The target was the plant transcription factor Pcc1: MASTTPHDQPQWEFSCDMELDFGSEEHASIVYAALAVDKELQPDKVKRGMTVSDGKLSVHFEATEARFLRASFSAFVDVLTLATKTIEQFGQEMKL

The starting design was a 90-residue minibinder: SVDEKRILKKLLDIVEDIVKDIILDEEGRKKLNKLLKEFIKKMKKELPKPESPRKIQRNVIIIHIRFFKKVLRVKRAYEAREAARKLKNN

Here is the predicted structure of the unmutated complex.
């Protein structure tokens, strides 16, 4: 009996998830709005999904190669670090 | 007008404080401020006009986050060039 070869090669073999708690639905929504409008530069190599719920930003990455996943994740962490600092600055001026 | 210039200066001061950990020298800071001014003009055209002070502040935060994303790409490109230069000088 001939073995079946895989008909579909998994293209998105590498993935990770992260969740950040901003403690505020408003803050999480602002970060989402800032980042969600950018199109993926390499949509055939990396996908990113984001959702907001309960003051948390949930992010999912998929990539065709581990190096693309690692690079996208690292770049995104840098952007989140800046976003957090920005919100801390403006959060004081907004005064809740 | 005078009020517009005051608001822009305050935004630039906040931007400079936020990015001081990323850009260390005076030349990079001047280039960043010029790029930020140009980016703010573009975003004023593209973002919905805010109808409240809270929506004004929301737009400001979005502008800063998107701009800093561009700054981080430039910084990474610079770091990659410096790493390559060091390897060739060895």
């Amino acid at each position: 009996m001939a073995s079946t070869t895989p008909h579909d090669q998994p293209q998105w073999e590498f993935s990770c998830d992260m969740e950040l708690d901003f403690g505020s639905e408003e803050h999480a929504s602002i970060v989402y709005a800032a980042l969600a409008v950018d199109k993926e530069l390499q949509p055939d190599k990396v996908k990113r999904g984001m959702t907001v719920s309960d003051g948390k930003l949930s992010v999912h990455f998929e990539a065709t190669e581990a190096r693309f996943l690692r690079a996208s994740f690292s770049a995104f962490v840098d952007v989140l670090t800046l976003a957090t600092k920005t919100i801390e600055q403006f959060g004081q001026e907004m005064k809740l | 007008s005078v009020d517009e210039k005051r608001i822009l200066k305050k935004l630039l001061d906040i931007v400079e404080d936020i990015v001081k950990d990323i850009i260390l020298d005076e030349e990079g800071r001047k280039k960043l401020n010029k790029l930020l001014k140009e980016f703010i003009k573009k975003m004023k055209k593209e973002l919905p006009k805010p109808e409240s002070p809270r929506k004004i502040q929301r737009n400001v935060i979005i502008i800063h986050i998107r701009f800093f994303k561009k700054v981080l790409r430039v910084k990474r490109a610079y770091e990659a060039r410096e790493a390559a230069r060091k390897l060739k000088n060895n």

The site comprised two helical stretches of the target, roughly E26 to L35 and S74 to F90, and the loops following them. Binder helix 3 lay across a largely nonpolar surface formed by target I30, A34, V79, L82, T86 and F90, with salt bridges to E26, D38 and D78 at the rim. Binder helix 1 also approached target F90 and its neighbours. All structures and effects on binding described here were computed with a predictive model, and none was measured.

## Step 1: Positions 62, 64 and 69

I62W+H64Q+K69W ranked far higher than the start and became the current lead. On helix 3, W62 extended a contact with target A34 to A33 and V37, while Q64 added a hydrogen bond to target T86. W69 exchanged a salt bridge to target D38 for a hydrogen bond and reached L35 and F76. Greater nonpolar burial may have helped, but the pose shifted and no substitution was isolated.

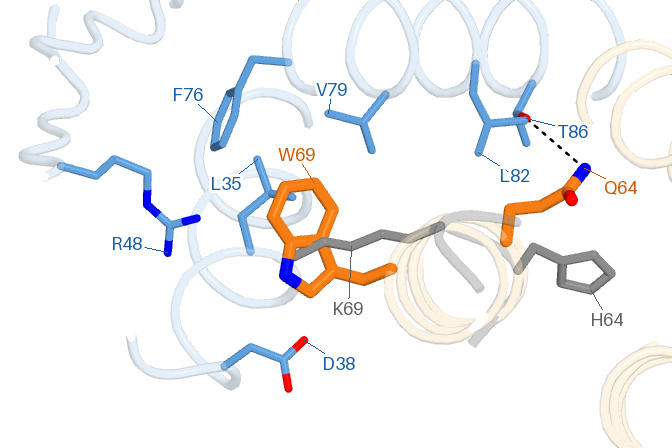
K69W and H64Q beside target L35, D38, F76 and T86, with old side chains gray, new ones orange and target residues blue. Each close-up shows one of several predicted models, with close polar atoms joined by dashes; some don't hold up in repeat predictions, and the text doesn't count them.

## Step 2: Positions 10, 17 and 56

K10L+D17R+I56V ranked far lower than the current lead. Leucine at position 10 in helix 1 still touched target E93 but could not keep lysine's salt bridge. Position 17 had no stable contact in either form, and V56 stayed against target F90, so the lost charge pair was the most visible possible cause.

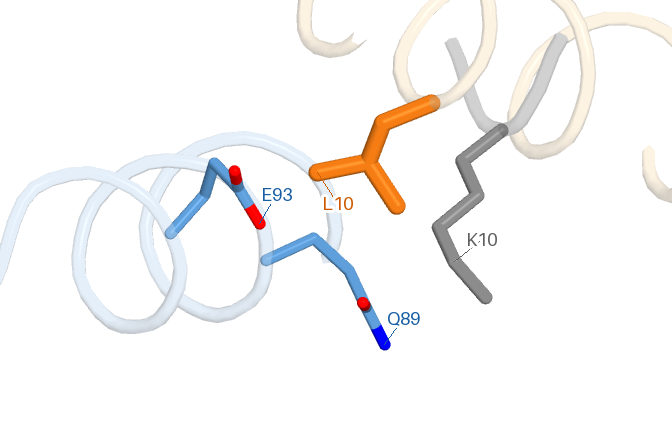
K10L beside target Q89 and E93.

## Step 3: Positions 60 and 61

With V60S+I61Y, the design ranked far lower and could not be placed reliably. In the current lead, V60 rested on target F90, and I61 on I30 and I87. Serine may have been too small and polar for this patch, or tyrosine too bulky.

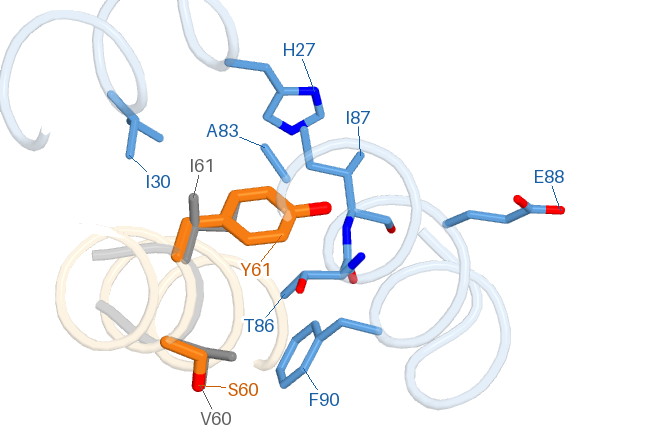
I61Y and V60S laid onto the earlier pose, near target I30, I87 and F90.

## Step 4: Positions 14 and 64

I14F+Q64H ranked higher and was carried forward. As the pose shifted, position 14 in helix 1 left target L82 and gained T86 and F90, keeping K85 and Q89. The restored H64 gave up glutamine's hydrogen bond to target T86 but also reached F90. Enclosing that aromatic ring from both helices plausibly contributed.

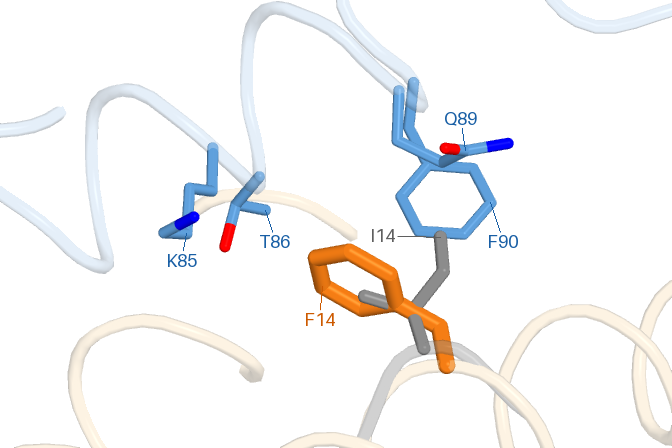
I14F near target K85, T86, Q89 and F90, with the old binder laid onto the new pose.

## Step 5: Positions 11, 62 and 69

L11S+W62I+W69A ranked higher, becoming the current lead. S11 and I62 retained their contacts with target F90 and A34, respectively. A69 only grazed target V79, giving up tryptophan's broad packing and its hydrogen bond to D38. These local changes did not explain the improvement, although elsewhere K10 gained a hydrogen bond to the target Q89 backbone, and both K10 and V60 gained contact with F90.

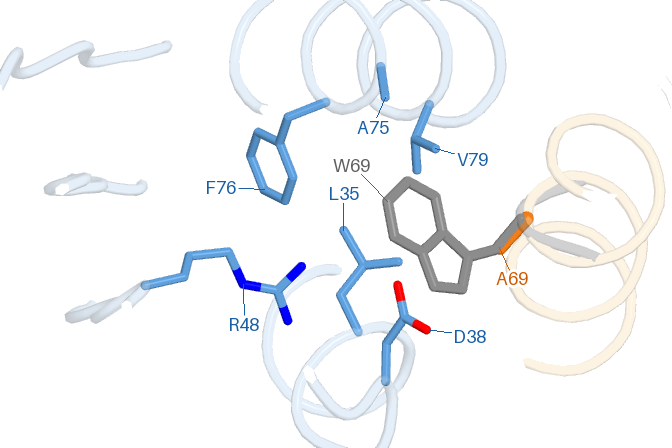
W69A near target L35, D38, A75, F76 and V79.

## Step 6: Positions 6, 66 and 72

R6W+R66V+L72Y ranked far lower, yielding no dependable binding arrangement. R6 had only brushed target K95, whereas R66 had hydrogen-bonded to the target backbone at A33 and A34, and L72 had lain against D78, V79 and L82. Valine's side chain cannot donate hydrogen bonds, and tyrosine may have crowded the leucine site.

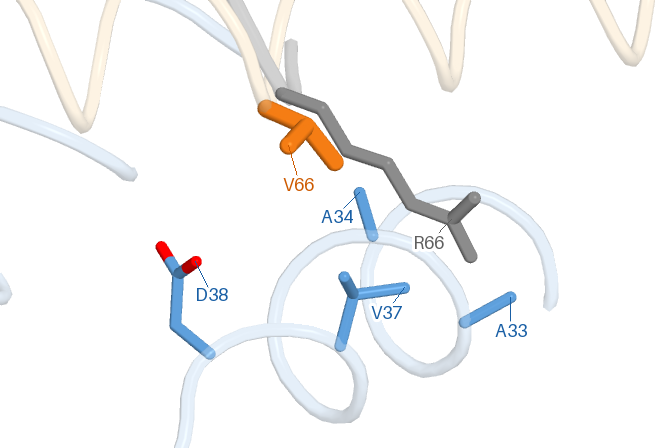
R66V with target A33, A34, V37 and D38.

## Step 7: Positions 2, 57 and 61

V2I+Q57M+I61M ranked about level with the current lead, which was retained. M57 replaced hydrogen bonds to the target backbone at F90, G91 and Q92 with packing against F90, E93 and M94. M61 additionally reached target I87, G91 and M94, while position 2 lost a marginal contact. Wider packing may have offset the missing hydrogen bonds.

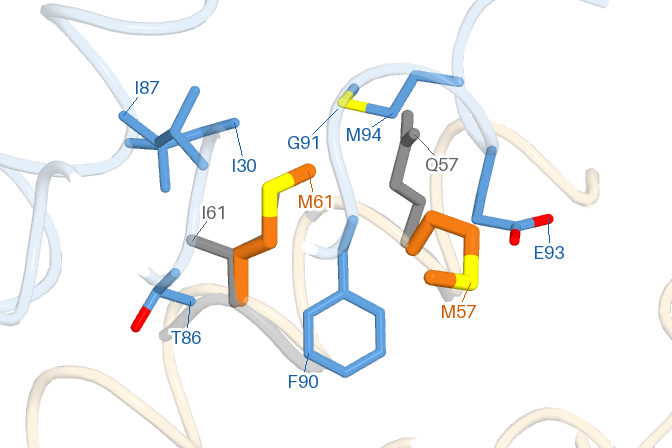
I61M and Q57M among target I30, I87, F90, E93 and M94.

## Step 8: Positions 10, 14 and 66

K10A+F14A+R66A ranked far lower. The alanines removed K10's hydrogen bond to target Q89, nearly all of F14's packing, and R66's hydrogen bonds to target A33 and A34. The pose also moved. With both contacting helices trimmed together, the cost could not be assigned to one position.

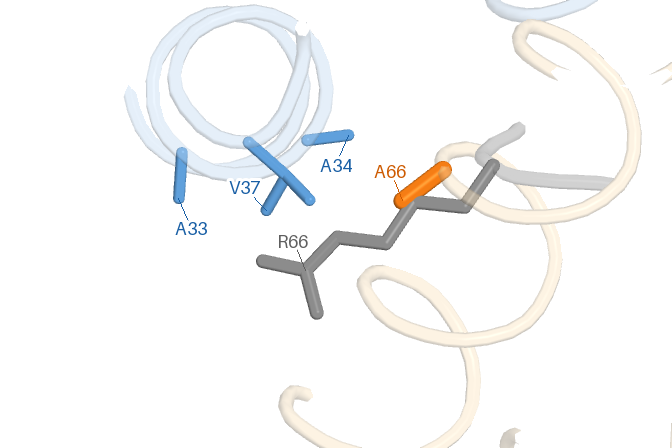
R66A beside target A33, A34 and V37.

## Step 9: Positions 51, 53 and 57

E51D+P53R+Q57M left the ranking essentially unchanged. Loop position 51 still had no lasting contact. R53 packed against the target's terminal L96 and hydrogen-bonded to its backbone, where proline had made only a glancing contact, and M57 again traded hydrogen bonds for packing. This extra hold on the tail appeared to offer little.

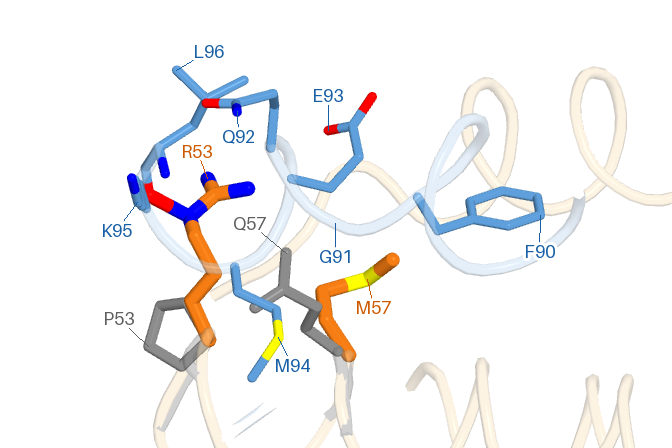
Q57M and P53R along target F90 to L96.

## Step 10: Positions 62, 66 and 68

The variant I62E+R66M+F68Y ranked far lower. M66 preserved packing on target A34 and V37 but lost arginine's hydrogen bonds, and E62 placed a charge against nonpolar A34. Either change could have outweighed the new hydrogen bond from Y68 to target T86.

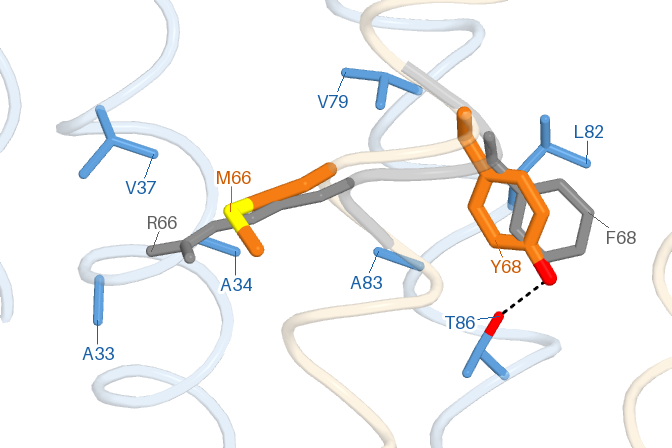
R66M and F68Y near target A34, V37, L82 and T86.

## Step 11: Positions 57 and 61

Q57M+I61M ranked about the same as the current lead. The flexible methionines reproduced the contacts of step 7, spreading over target F90 and M94 at the expense of glutamine's hydrogen bonds. The matching result suggested that V2I had mattered little.

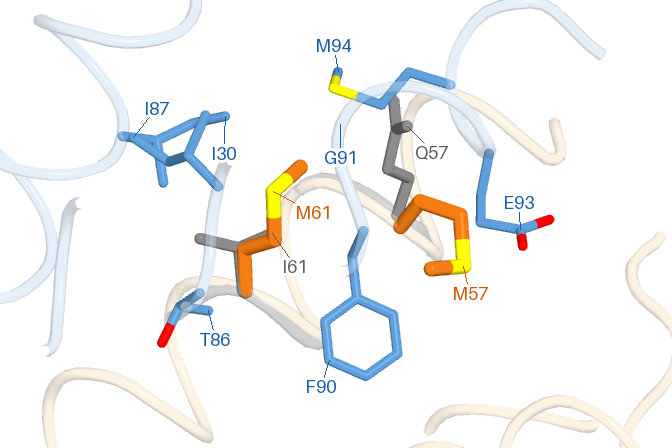
I61M and Q57M near target I30, T86, F90 and M94.

## Step 12: Positions 1, 14 and 66

S1E+F14V+R66D ranked lower. The smaller V14 kept target Q89 and F90 but lost K85 and T86, while position 1 remained peripheral. D66 made no persistent contact, consistent with a short, acidic side chain being unable to donate hydrogen bonds to backbone carbonyls. The contacts did not explain why this decline was milder than in other variants lacking R66.

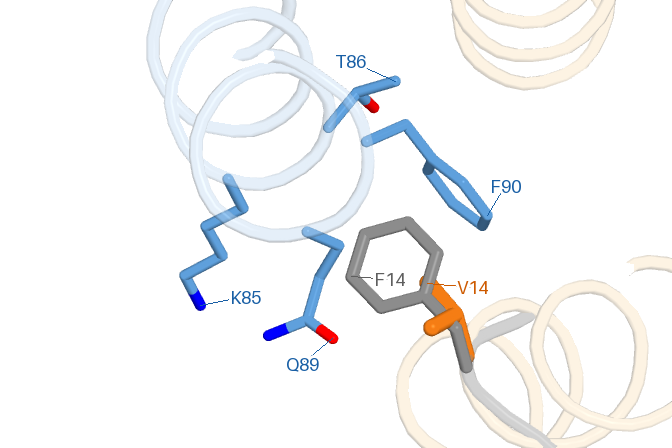
F14V beside target K85, T86, Q89 and F90.

## Step 13: Positions 54, 57 and 66

After R54Y+Q57I+R66L, the design ranked far lower. Y54 replaced the salt bridge to target E26 with a hydrogen bond and packing, and I57 touched the same residues as the tolerated M57. L66 retained only target V37. The loss of R66 was again a likely contributor, though removing the charge at position 54 may also have mattered.

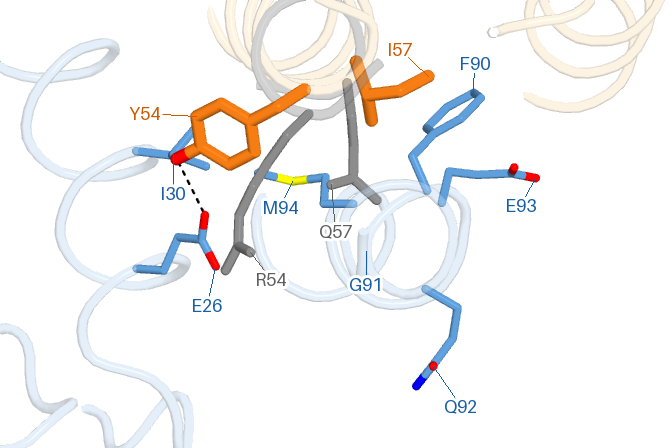
Q57I and R54Y near target E26, F90, E93 and M94.

## Step 14: Positions 64, 69 and 73

H64L+A69L+R73N made little difference to the ranking and was not kept. L64 covered target T86 and F90 as histidine had. L69 reached target L35, D38 and V79, while N73 lost arginine's salt bridge to D38. The gain and loss may have cancelled, or both may have been small.

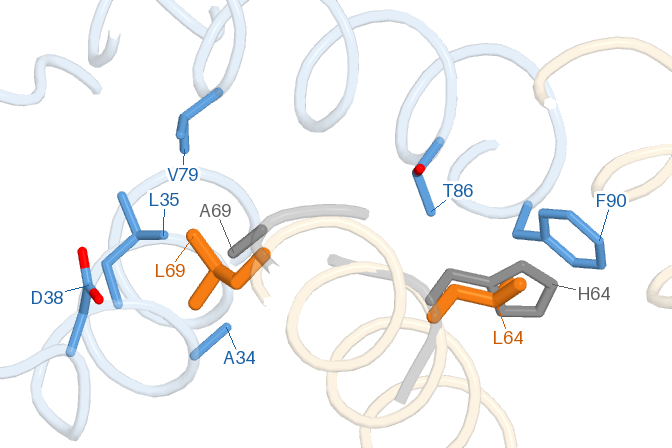
A69L and H64L near target L35, D38, V79, T86 and F90.

## Step 15: Positions 7, 14 and 54

I7L+F14L+R54K ranked on a par with the current lead. K54 conserved the positive charge and the salt bridge to target E26. On helix 1, L7 kept only target M94 and L14 only Q89, suggesting that phenylalanine's broader contact was dispensable in this setting.

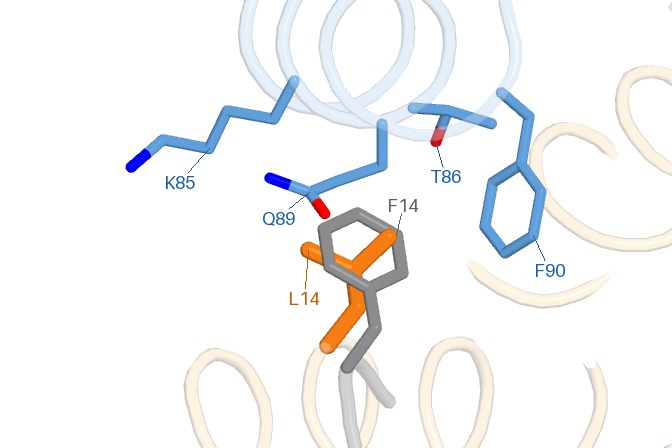
F14L beside target K85, T86, Q89 and F90.

## Step 16: Positions 31, 53 and 57

With K31E+P53Q+Q57M, the ranking held steady. Position 31 in helix 2 had no stable target contact with either charge. Q53 added a hydrogen bond to the target E93 backbone, and M57 repeated its exchange of polar bonds for packing. As in every Q57M variant, binder R6 and K10 gained salt bridges to E93, possibly compensating.

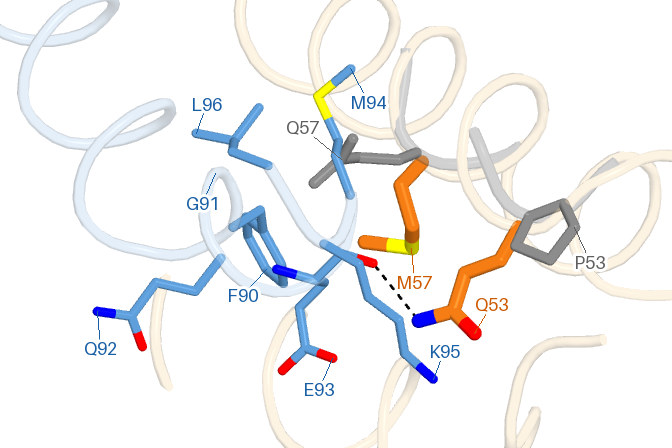
Q57M and P53Q along target F90 to L96.

## The preferred interface

The best design came from step 5 and ranked far higher than the start. Its net substitutions were L11S+I14F+K69A, since positions 62 and 64 had reverted.

Its sequence was: SVDEKRILKKSLDFVEDIVKDIILDEEGRKKLNKLLKEFIKKMKKELPKPESPRKIQRNVIIIHIRFFAKVLRVKRAYEAREAARKLKNN

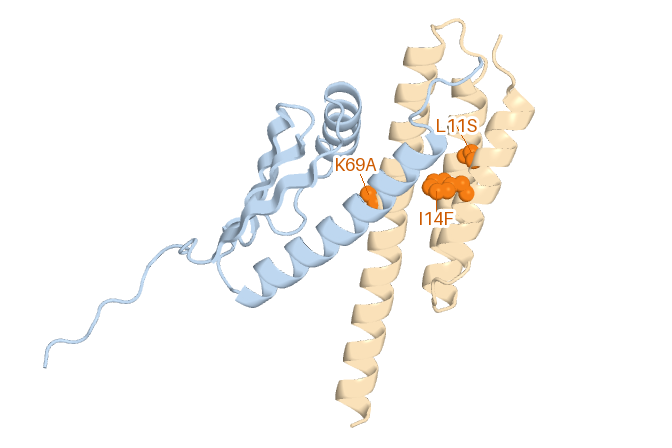
The final complex, with the target pale blue, the binder pale orange and side chains differing from the start as orange spheres.

The predictions favored a nonpolar face on binder helix 3, with V60, I61, I62, I65, F68 and L72 covering the target surface around I30, A34, L82 and F90. Binder F14 and H64 helped enclose target T86 and F90, although leucine was tolerated at either position. Methionine was accepted at 57 and 61, and position 69 needed no large side chain.

Around this core, the predictions favored long, basic side chains on the binder: R66 at the target A33 and A34 backbone, K10 near Q89 and E93, and arginine or lysine at 54 opposite E26. Every variant lacking R66 or K10 ranked lower, though each carried other substitutions. The combinations containing serine at 60, glutamate at 62, or tyrosine at 61 or 72 were also disfavored, which argued against adding polarity or aromatic bulk at those core positions except where already tolerated, as with W62. Extra contacts with the target's tail from position 53 brought no predicted gain in binding.